# Antibody Fv variants against a DUF2442 domain-containing protein

The target was a DUF2442 domain-containing protein from Geobacteraceae, and the binder was an antibody Fv.

Target sequence: MYWDVISATVTNHLEFSVTFADGLSGRVKLLPTHLHGVFAPLGDPDMFNRLQVSDGFVSWPGNIDLAPDAMYEAIRRDGEWLLD

Starting design: VH: QVQLVQSGAEVKKPGASVKVSCKASGYTSLSQRISWVRQAPGQGIEWMGWIYPLNGRANYAQKVQGRVTMTTDRSTSTAYMDLRSLRSDDTAVYYCARRLAYYPDVSDDEYYMEVWGQGTTVTVSS VL: DVVMTQSPLSLPVTLGQPASISCRSSQSLELGKGYTFLNWFQQRPGQSPRRLIYKASNRDSGVPDRFSGSGSGTDFTLKISRVEAEDVGFYYCMQDLQSLDTFGGGTKVEIK

Modelled complex:
Amino acid sequence: MYWDVISATVTNHLEFSVTFADGLSGRVKLLPTHLHGVFAPLGDPDMFNRLQVSDGFVSWPGNIDLAPDAMYEAIRRDGEWLLD
Amino acid sequence: QVQLVQSGAEVKKPGASVKVSCKASGYTSLSQRISWVRQAPGQGIEWMGWIYPLNGRANYAQKVQGRVTMTTDRSTSTAYMDLRSLRSDDTAVYYCARRLAYYPDVSDDEYYMEVWGQGTTVTVSS
Amino acid sequence: DVVMTQSPLSLPVTLGQPASISCRSSQSLELGKGYTFLNWFQQRPGQSPRRLIYKASNRDSGVPDRFSGSGSGTDFTLKISRVEAEDVGFYYCMQDLQSLDTFGGGTKVEIK
């Protein structure tokens, strides 16, 4: 799908850049208000920096996955996706 | 919400094949792994493998390697597990399972929820 | 692969009494500041498995207070403070630290 993630790179604390299969790119930021429940471990840089691209989507240890179609739409619309 | 509805029970003879289906409803994204497990009568869960729907890549448990094929049909949001060369010890309930990916409108509790199909009984007997 | 070993394999229990199930992993399931990637599942007779505990000690939504998880590193325990009739079934630990999730062999809980 055109919203498949092909690469993702950590750029700052709680922030990464992403590129999709159709060449769209942008950044994703996890605001501190998002760091609760299953996302709480990502506040630790040792966890956040383990970001990986797995078969078209972004993931972290513990099967913390972000939906690539939702990410694509936010980046297409706004140039970034802020998770709050 | 997401439901996984599996195909009905099958009775097969040794040497035959069975193809179990697992249809998702609710969320239509197939970006998550779909796992297949089975449970023989009175036994624990045995992992069989998983498939990534986006690219069709699958990983199989060694015990069933060479006899199993996992596929997806993205147009119908359906996953399939095809087990060949059936033996009597393949008699089991087969389950599919998957997790939701994060979406803005899904609560944290719903996001982390494991979703399991209702199970499909496969009986292999002469 | 991370090997998950459960004990006991069979656990006969008396209604109203406590029960305890152990799980050991072949390598540490901790990462970062002590986040632990160990889950517990329950499977009642004739039903699909259901997650009870995630991250070693957190009860999933709708899970009764009588279930608690503990442990760290490689040694984990699921406790049922007072066993009820509906607690009969299989219980599994599962690790999700590594990309290939692995399950323990299961513990069959039955009333006697």

The site combined exposed hydrophobic side chains (V38, F39, F57, W81) with acidic ones (D4, D55, D65, D69), spread over loops, strands and helices. Binder residues carry the prefix H: (heavy) or L: (light), target residues carry none, and numbering is sequential along each chain. All structures and outcomes here were computed, and none was measured. Each mutant was built on and compared with the current lead, initially the starting design.

## CDR-H1 and CDR-L1

Predicted affinity was retained with H:S31→D/L:Y35→L. Neither residue at H:31 made steady contact with the target. The leucine at L:35 preserved the tyrosine's contact with P41 and also reached M47, without evident benefit. The starting design remained the lead.

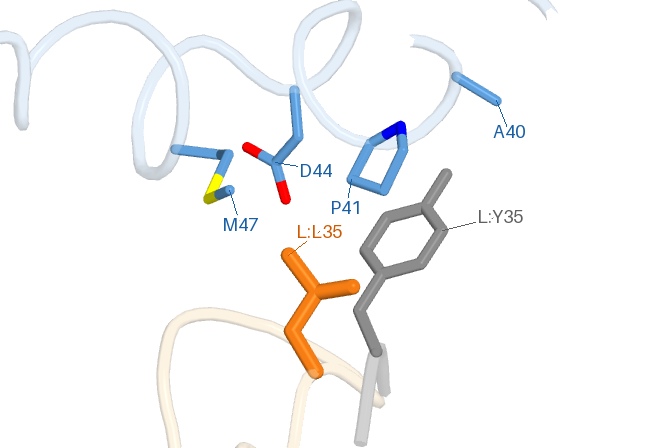
L:Y35→L near A40, P41, D44 and M47, with the old side chain gray, the new one orange and target residues blue. The close-ups each come from a single predicted structure, whose polar contacts are dashed; the text follows the consensus of the predictions, so the two can differ.

## CDR-H2 and the surface around F57

In silico, H:Y52→R improved affinity and became the current lead. The tyrosine had rested against D55 and F57. Arginine kept the F57 contact and formed a salt bridge with D65, so positive charge probably suited this acidic surface. Nearby, H:L54 gained contact with F57, and H:N59 a hydrogen bond to D55.

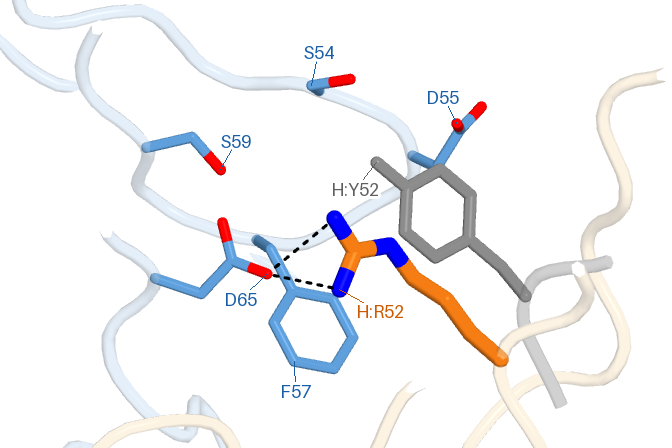
H:Y52→R near S54, D55, F57, S59 and D65, with the old binder laid onto the new pose.

H:R57→Y was predicted to make the binder neither tighter nor looser, and was not kept. A hydrogen bond replaced the salt bridge to D4, and contact with D55 persisted, although H:A101 lost contact with D65 and A67. The charge at H:57 appeared dispensable.

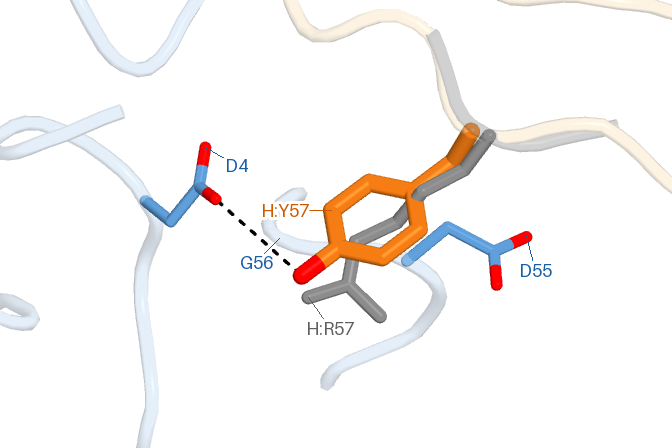
H:R57→Y near D4, D55 and G56.

Following H:L54→N, the binder was expected to bind less tightly, so leucine stayed. It had nestled among W3, F57, P68 and D69. Asparagine still met F57 and hydrogen-bonded to W3 and D69, but lost P68. These polar bonds apparently could not replace nonpolar packing in a largely hydrophobic niche.

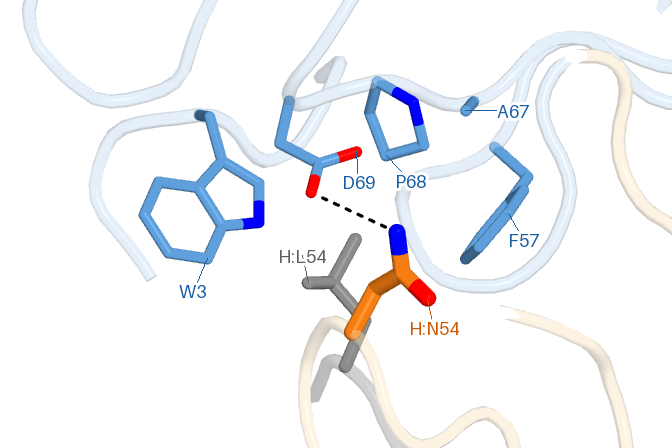
H:L54→N near W3, F57, A67, P68 and D69.

## CDR-H3 and the surface from H34 to W81

Carrying H:Y103→H/H:Y111→G, the modelled binder bound like the current lead, which stood. Histidine kept the contacts with A67 and A70 but not D69. Glycine only grazed V38, giving up the tyrosine's F39 contact and its hydrogen bond to the D65 backbone. H:D108 also lost its bond to H36, while L:D96 gained one to N63. The contacts did not explain why these losses cost so little.

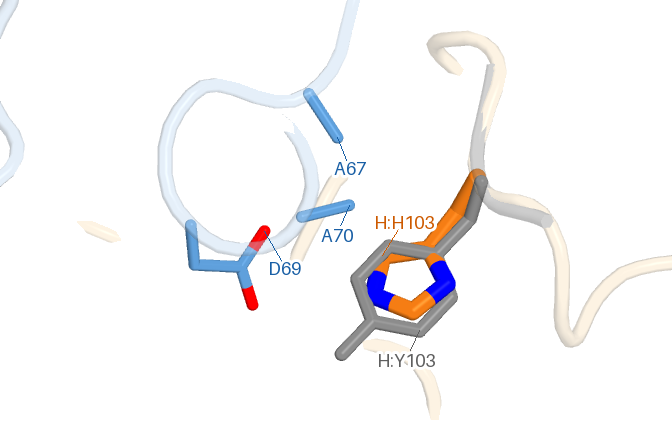
H:Y103→H near A67, D69 and A70.

Predicted affinity improved with H:Y102→W/H:D105→G, and both mutations were carried forward. Like tyrosine, tryptophan lay among H34, F39, L66, W81 and L83, with backbone bonds to D65 and A67. H:105 made no steady contact in either form. The larger ring may have filled the hydrophobic pocket better, or removing an acid may have helped near an acidic target; the two effects were not separated. Elsewhere, H:W50 and H:N55 gained contacts, while H:Y103 lost those with A67 and A70.

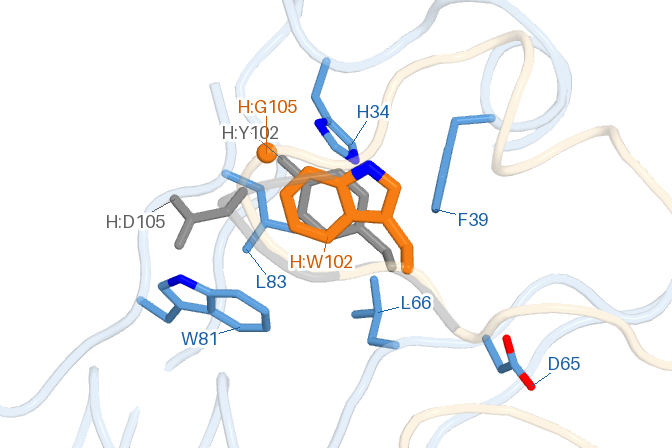
H:Y102→W/H:D105→G, with target residues H34, F39, D65, L66, W81 and L83.

In silico, H:Y112→R raised affinity and became the current lead. Both side chains touched V38, but only tyrosine hydrogen-bonded to its backbone. The contacts therefore did not account for the gain, though added positive charge may have complemented the target's net negative charge.

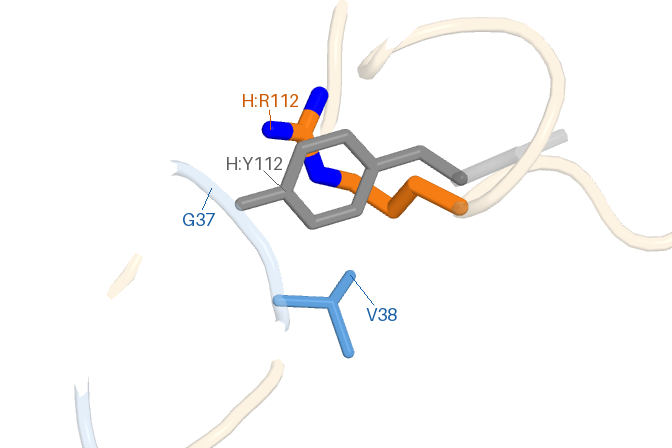
H:Y112→R near G37 and V38.

H:D108→N was predicted to make a far looser binder and was discarded. Aspartate had hydrogen-bonded to H36. Asparagine instead bonded to the H34 and V38 backbones and lay against H36 and F39, while H:Y111 lost a bond to D65. The carboxylate's pairing with histidine seemed to matter more than the new contacts.

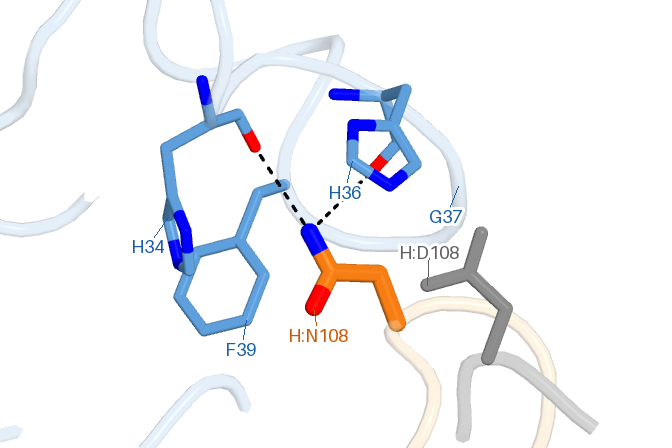
H:D108→N near H34, H36, G37 and F39.

Following H:R99→A, the binder was expected to bind far less tightly, so arginine was retained. It had only brushed N63, and alanine made no steady contact, a small change for so large an effect. H:Y111 again lost a bond to D65, suggesting that the arginine supported the shape of CDR-H3; its charge may also have contributed.

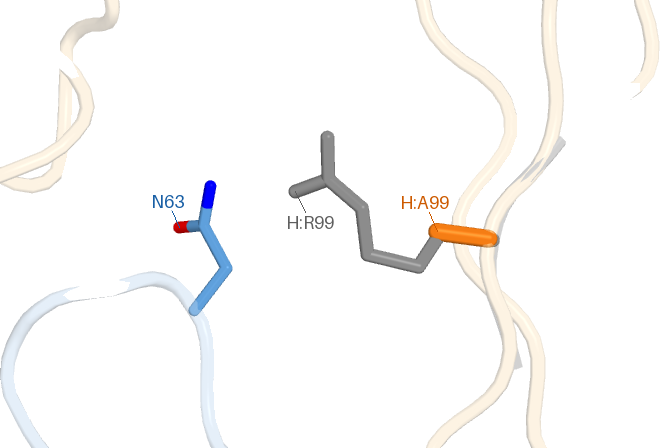
H:R99→A near N63.

## Edges of the site: CDR-H2, CDR-L3 and CDR-H1

Carrying H:R57→G, the binder was predicted to bind like the current lead, which was unchanged. Glycine gave up the D4 salt bridge and scarcely reached D55. Together with the earlier tyrosine mutant, this suggested that the side chain contributed little.

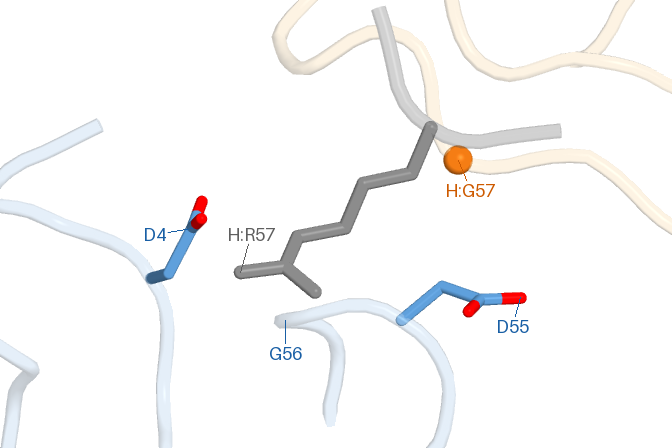
H:R57→G near D4, D55 and G56.

Predicted affinity diminished with L:L97→W, which was dropped. Leucine had made only glancing contact with P61 and G62, whereas tryptophan lay against R50. The new contact did not explain the decline, although the rigid, bulky ring may have fitted poorly here.

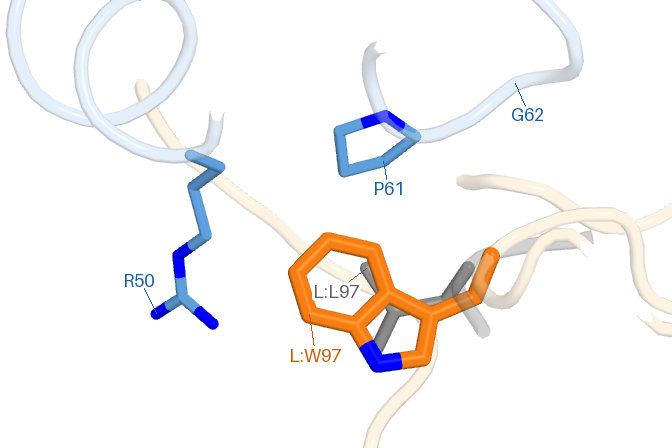
L:L97→W near R50, P61 and G62.

In silico, H:S31→H improved affinity and became the current lead. In this background, serine touched A67 and hydrogen-bonded to D69. Histidine did both and also laid its ring against D69, while H:P104 gained contact with A70. A larger hydrogen-bond donor plausibly suited this acidic edge, an advantage the earlier aspartate could not offer.

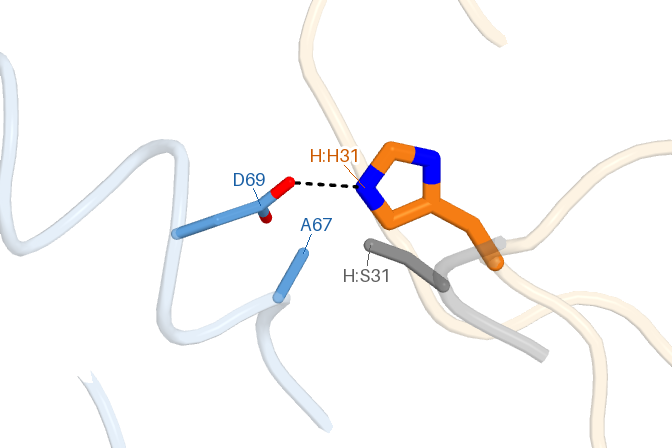
H:S31→H near A67 and D69.

## Around the N63–D65 strand

H:Y111→I/L:D101→Q was predicted to make a looser binder and was not kept. Tyrosine had covered V38 and F39 and hydrogen-bonded to D65 and the backbones of N63 and D65. Isoleucine retained only V38, and the salt bridge from H:R52 to D55 disappeared. L:101 skimmed N63 in both forms. The lost tyrosine contacts were a plausible cause, but the mutation was not isolated, and glycine had been tolerated here in an earlier pair.

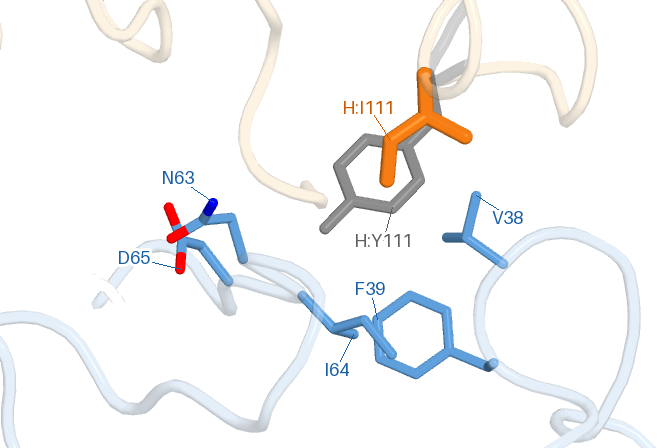
H:Y111→I near V38, F39, N63, I64 and D65.

Following L:S99→R, the binder was expected to bind as tightly as the current lead, and serine stayed. It had no steady target contact, whereas arginine hydrogen-bonded to S54. Neither this peripheral bond nor the extra positive charge brought a clear benefit.

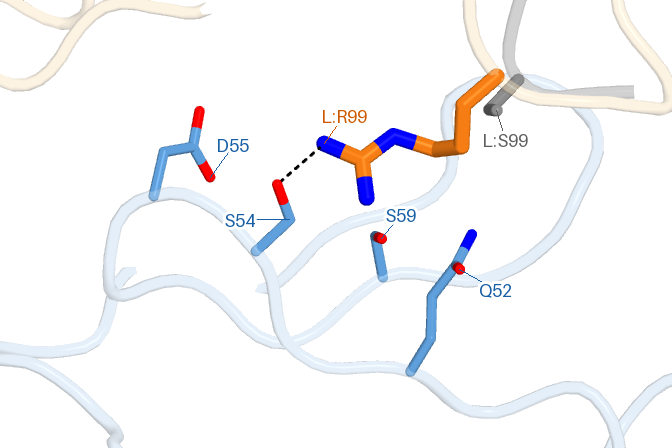
L:S99→R near Q52, S54, D55 and S59.

Carrying H:R33→I/H:Y111→R, the modelled binder bound far worse, and the pair was rejected. Isoleucine lost the hydrogen bond from H:R33 to N63 and only grazed D65. Arginine at H:111 approached V38, N63 and D65 without reproducing the tyrosine's packing or bonds. H:W50 and H:R52 also lost polar links to D55. Releasing the strand at both positions probably unsettled the interface, though neither mutation could be blamed alone.

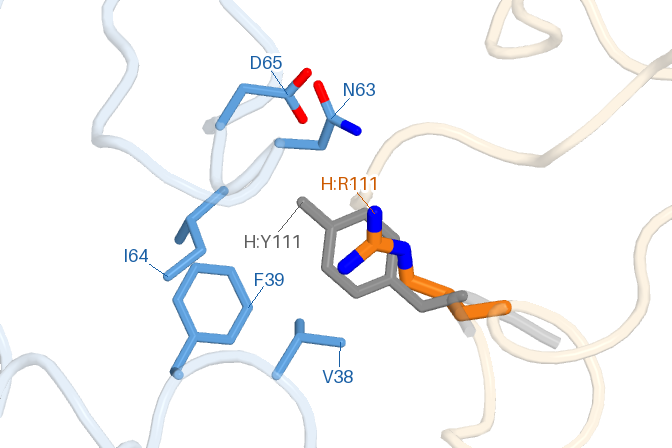
H:Y111→R near V38, F39, N63, I64 and D65.

## The W81 and R50 flanks

Predicted affinity fell sharply with H:P104→S, so proline was retained. Its ring had rested on A70 and W81, whereas serine made no steady contact. H:H31 and H:Y111 lost contacts too. Proline probably supplied both a nonpolar surface and a backbone restraint close to H:W102.

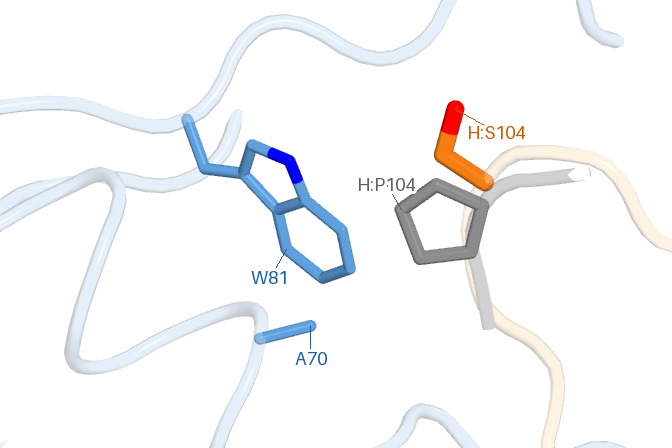
H:P104→S near A70 and W81.

In silico, H:P53→F/L:L97→R improved affinity, and both mutations were kept. H:53 had no steady target contact before or after. At L:97, leucine's slight contact with P61 and G62 gave way to an arginine near R50, a normally unfavorable meeting of like charges. The contacts did not explain the gain, and neither mutation was tested alone.

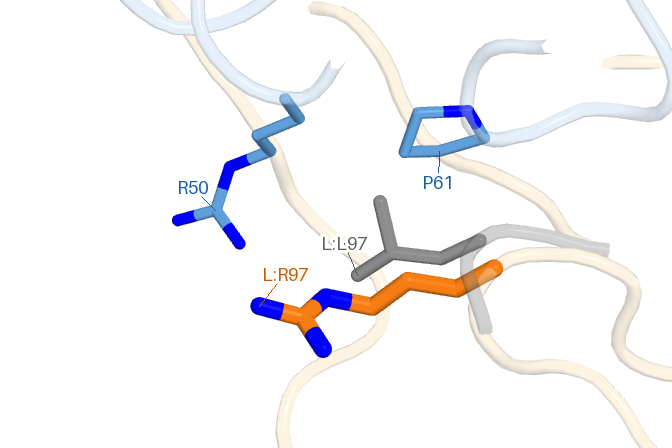
L:L97→R near R50 and P61.

## The resulting design

This mutant was the best overall, with far better predicted affinity than the start and a confidently modelled interface. It combined H:S31→H/H:Y52→R/H:P53→F/H:Y102→W/H:D105→G/H:Y112→R/L:L97→R.

Final design: VH: QVQLVQSGAEVKKPGASVKVSCKASGYTSLHQRISWVRQAPGQGIEWMGWIRFLNGRANYAQKVQGRVTMTTDRSTSTAYMDLRSLRSDDTAVYYCARRLAWYPGVSDDEYRMEVWGQGTTVTVSS VL: DVVMTQSPLSLPVTLGQPASISCRSSQSLELGKGYTFLNWFQQRPGQSPRRLIYKASNRDSGVPDRFSGSGSGTDFTLKISRVEAEDVGFYYCMQDRQSLDTFGGGTKVEIK

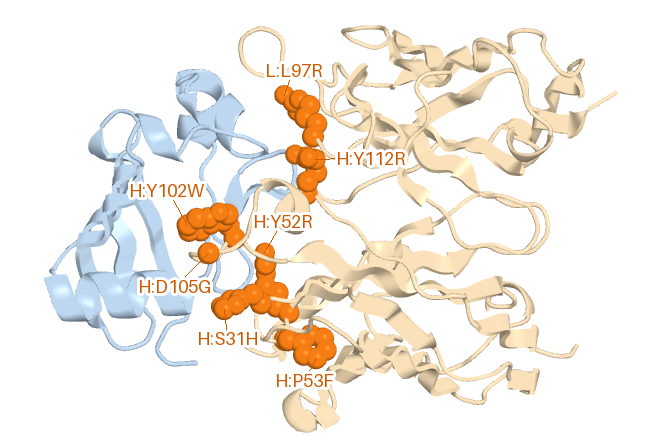
The whole final complex, with the target pale blue, the binder pale orange and side chains that differ from the start as orange spheres.

## What the target asked of a binder

The predictions favored nonpolar side chains on the hydrophobic patches: a large aromatic at H:102 among F39, L66, W81 and L83, proline at H:104 against W81, and leucine at H:54 between W3, F57 and P68. On the acidic surface, they favored arginine at H:52 for D55 and D65, and histidine at H:31 for D69. Aspartate at H:108 suited H36, and arginines at H:99 and H:112 were preferred despite little direct contact.

Support for H:R33 and H:Y111 along the N63–D65 strand came only from paired mutations, and was mixed for the tyrosine. L:L31 and L:F37 covered M47 and P61 but were never varied, while H:57 and L:99 tolerated change.

The predictions argued against small polar replacements at H:54 or H:104, neutralizing H:D108, truncating H:R99 and placing tryptophan at L:97. Added hydrogen bonds or positive charge did not by themselves ensure better predicted binding.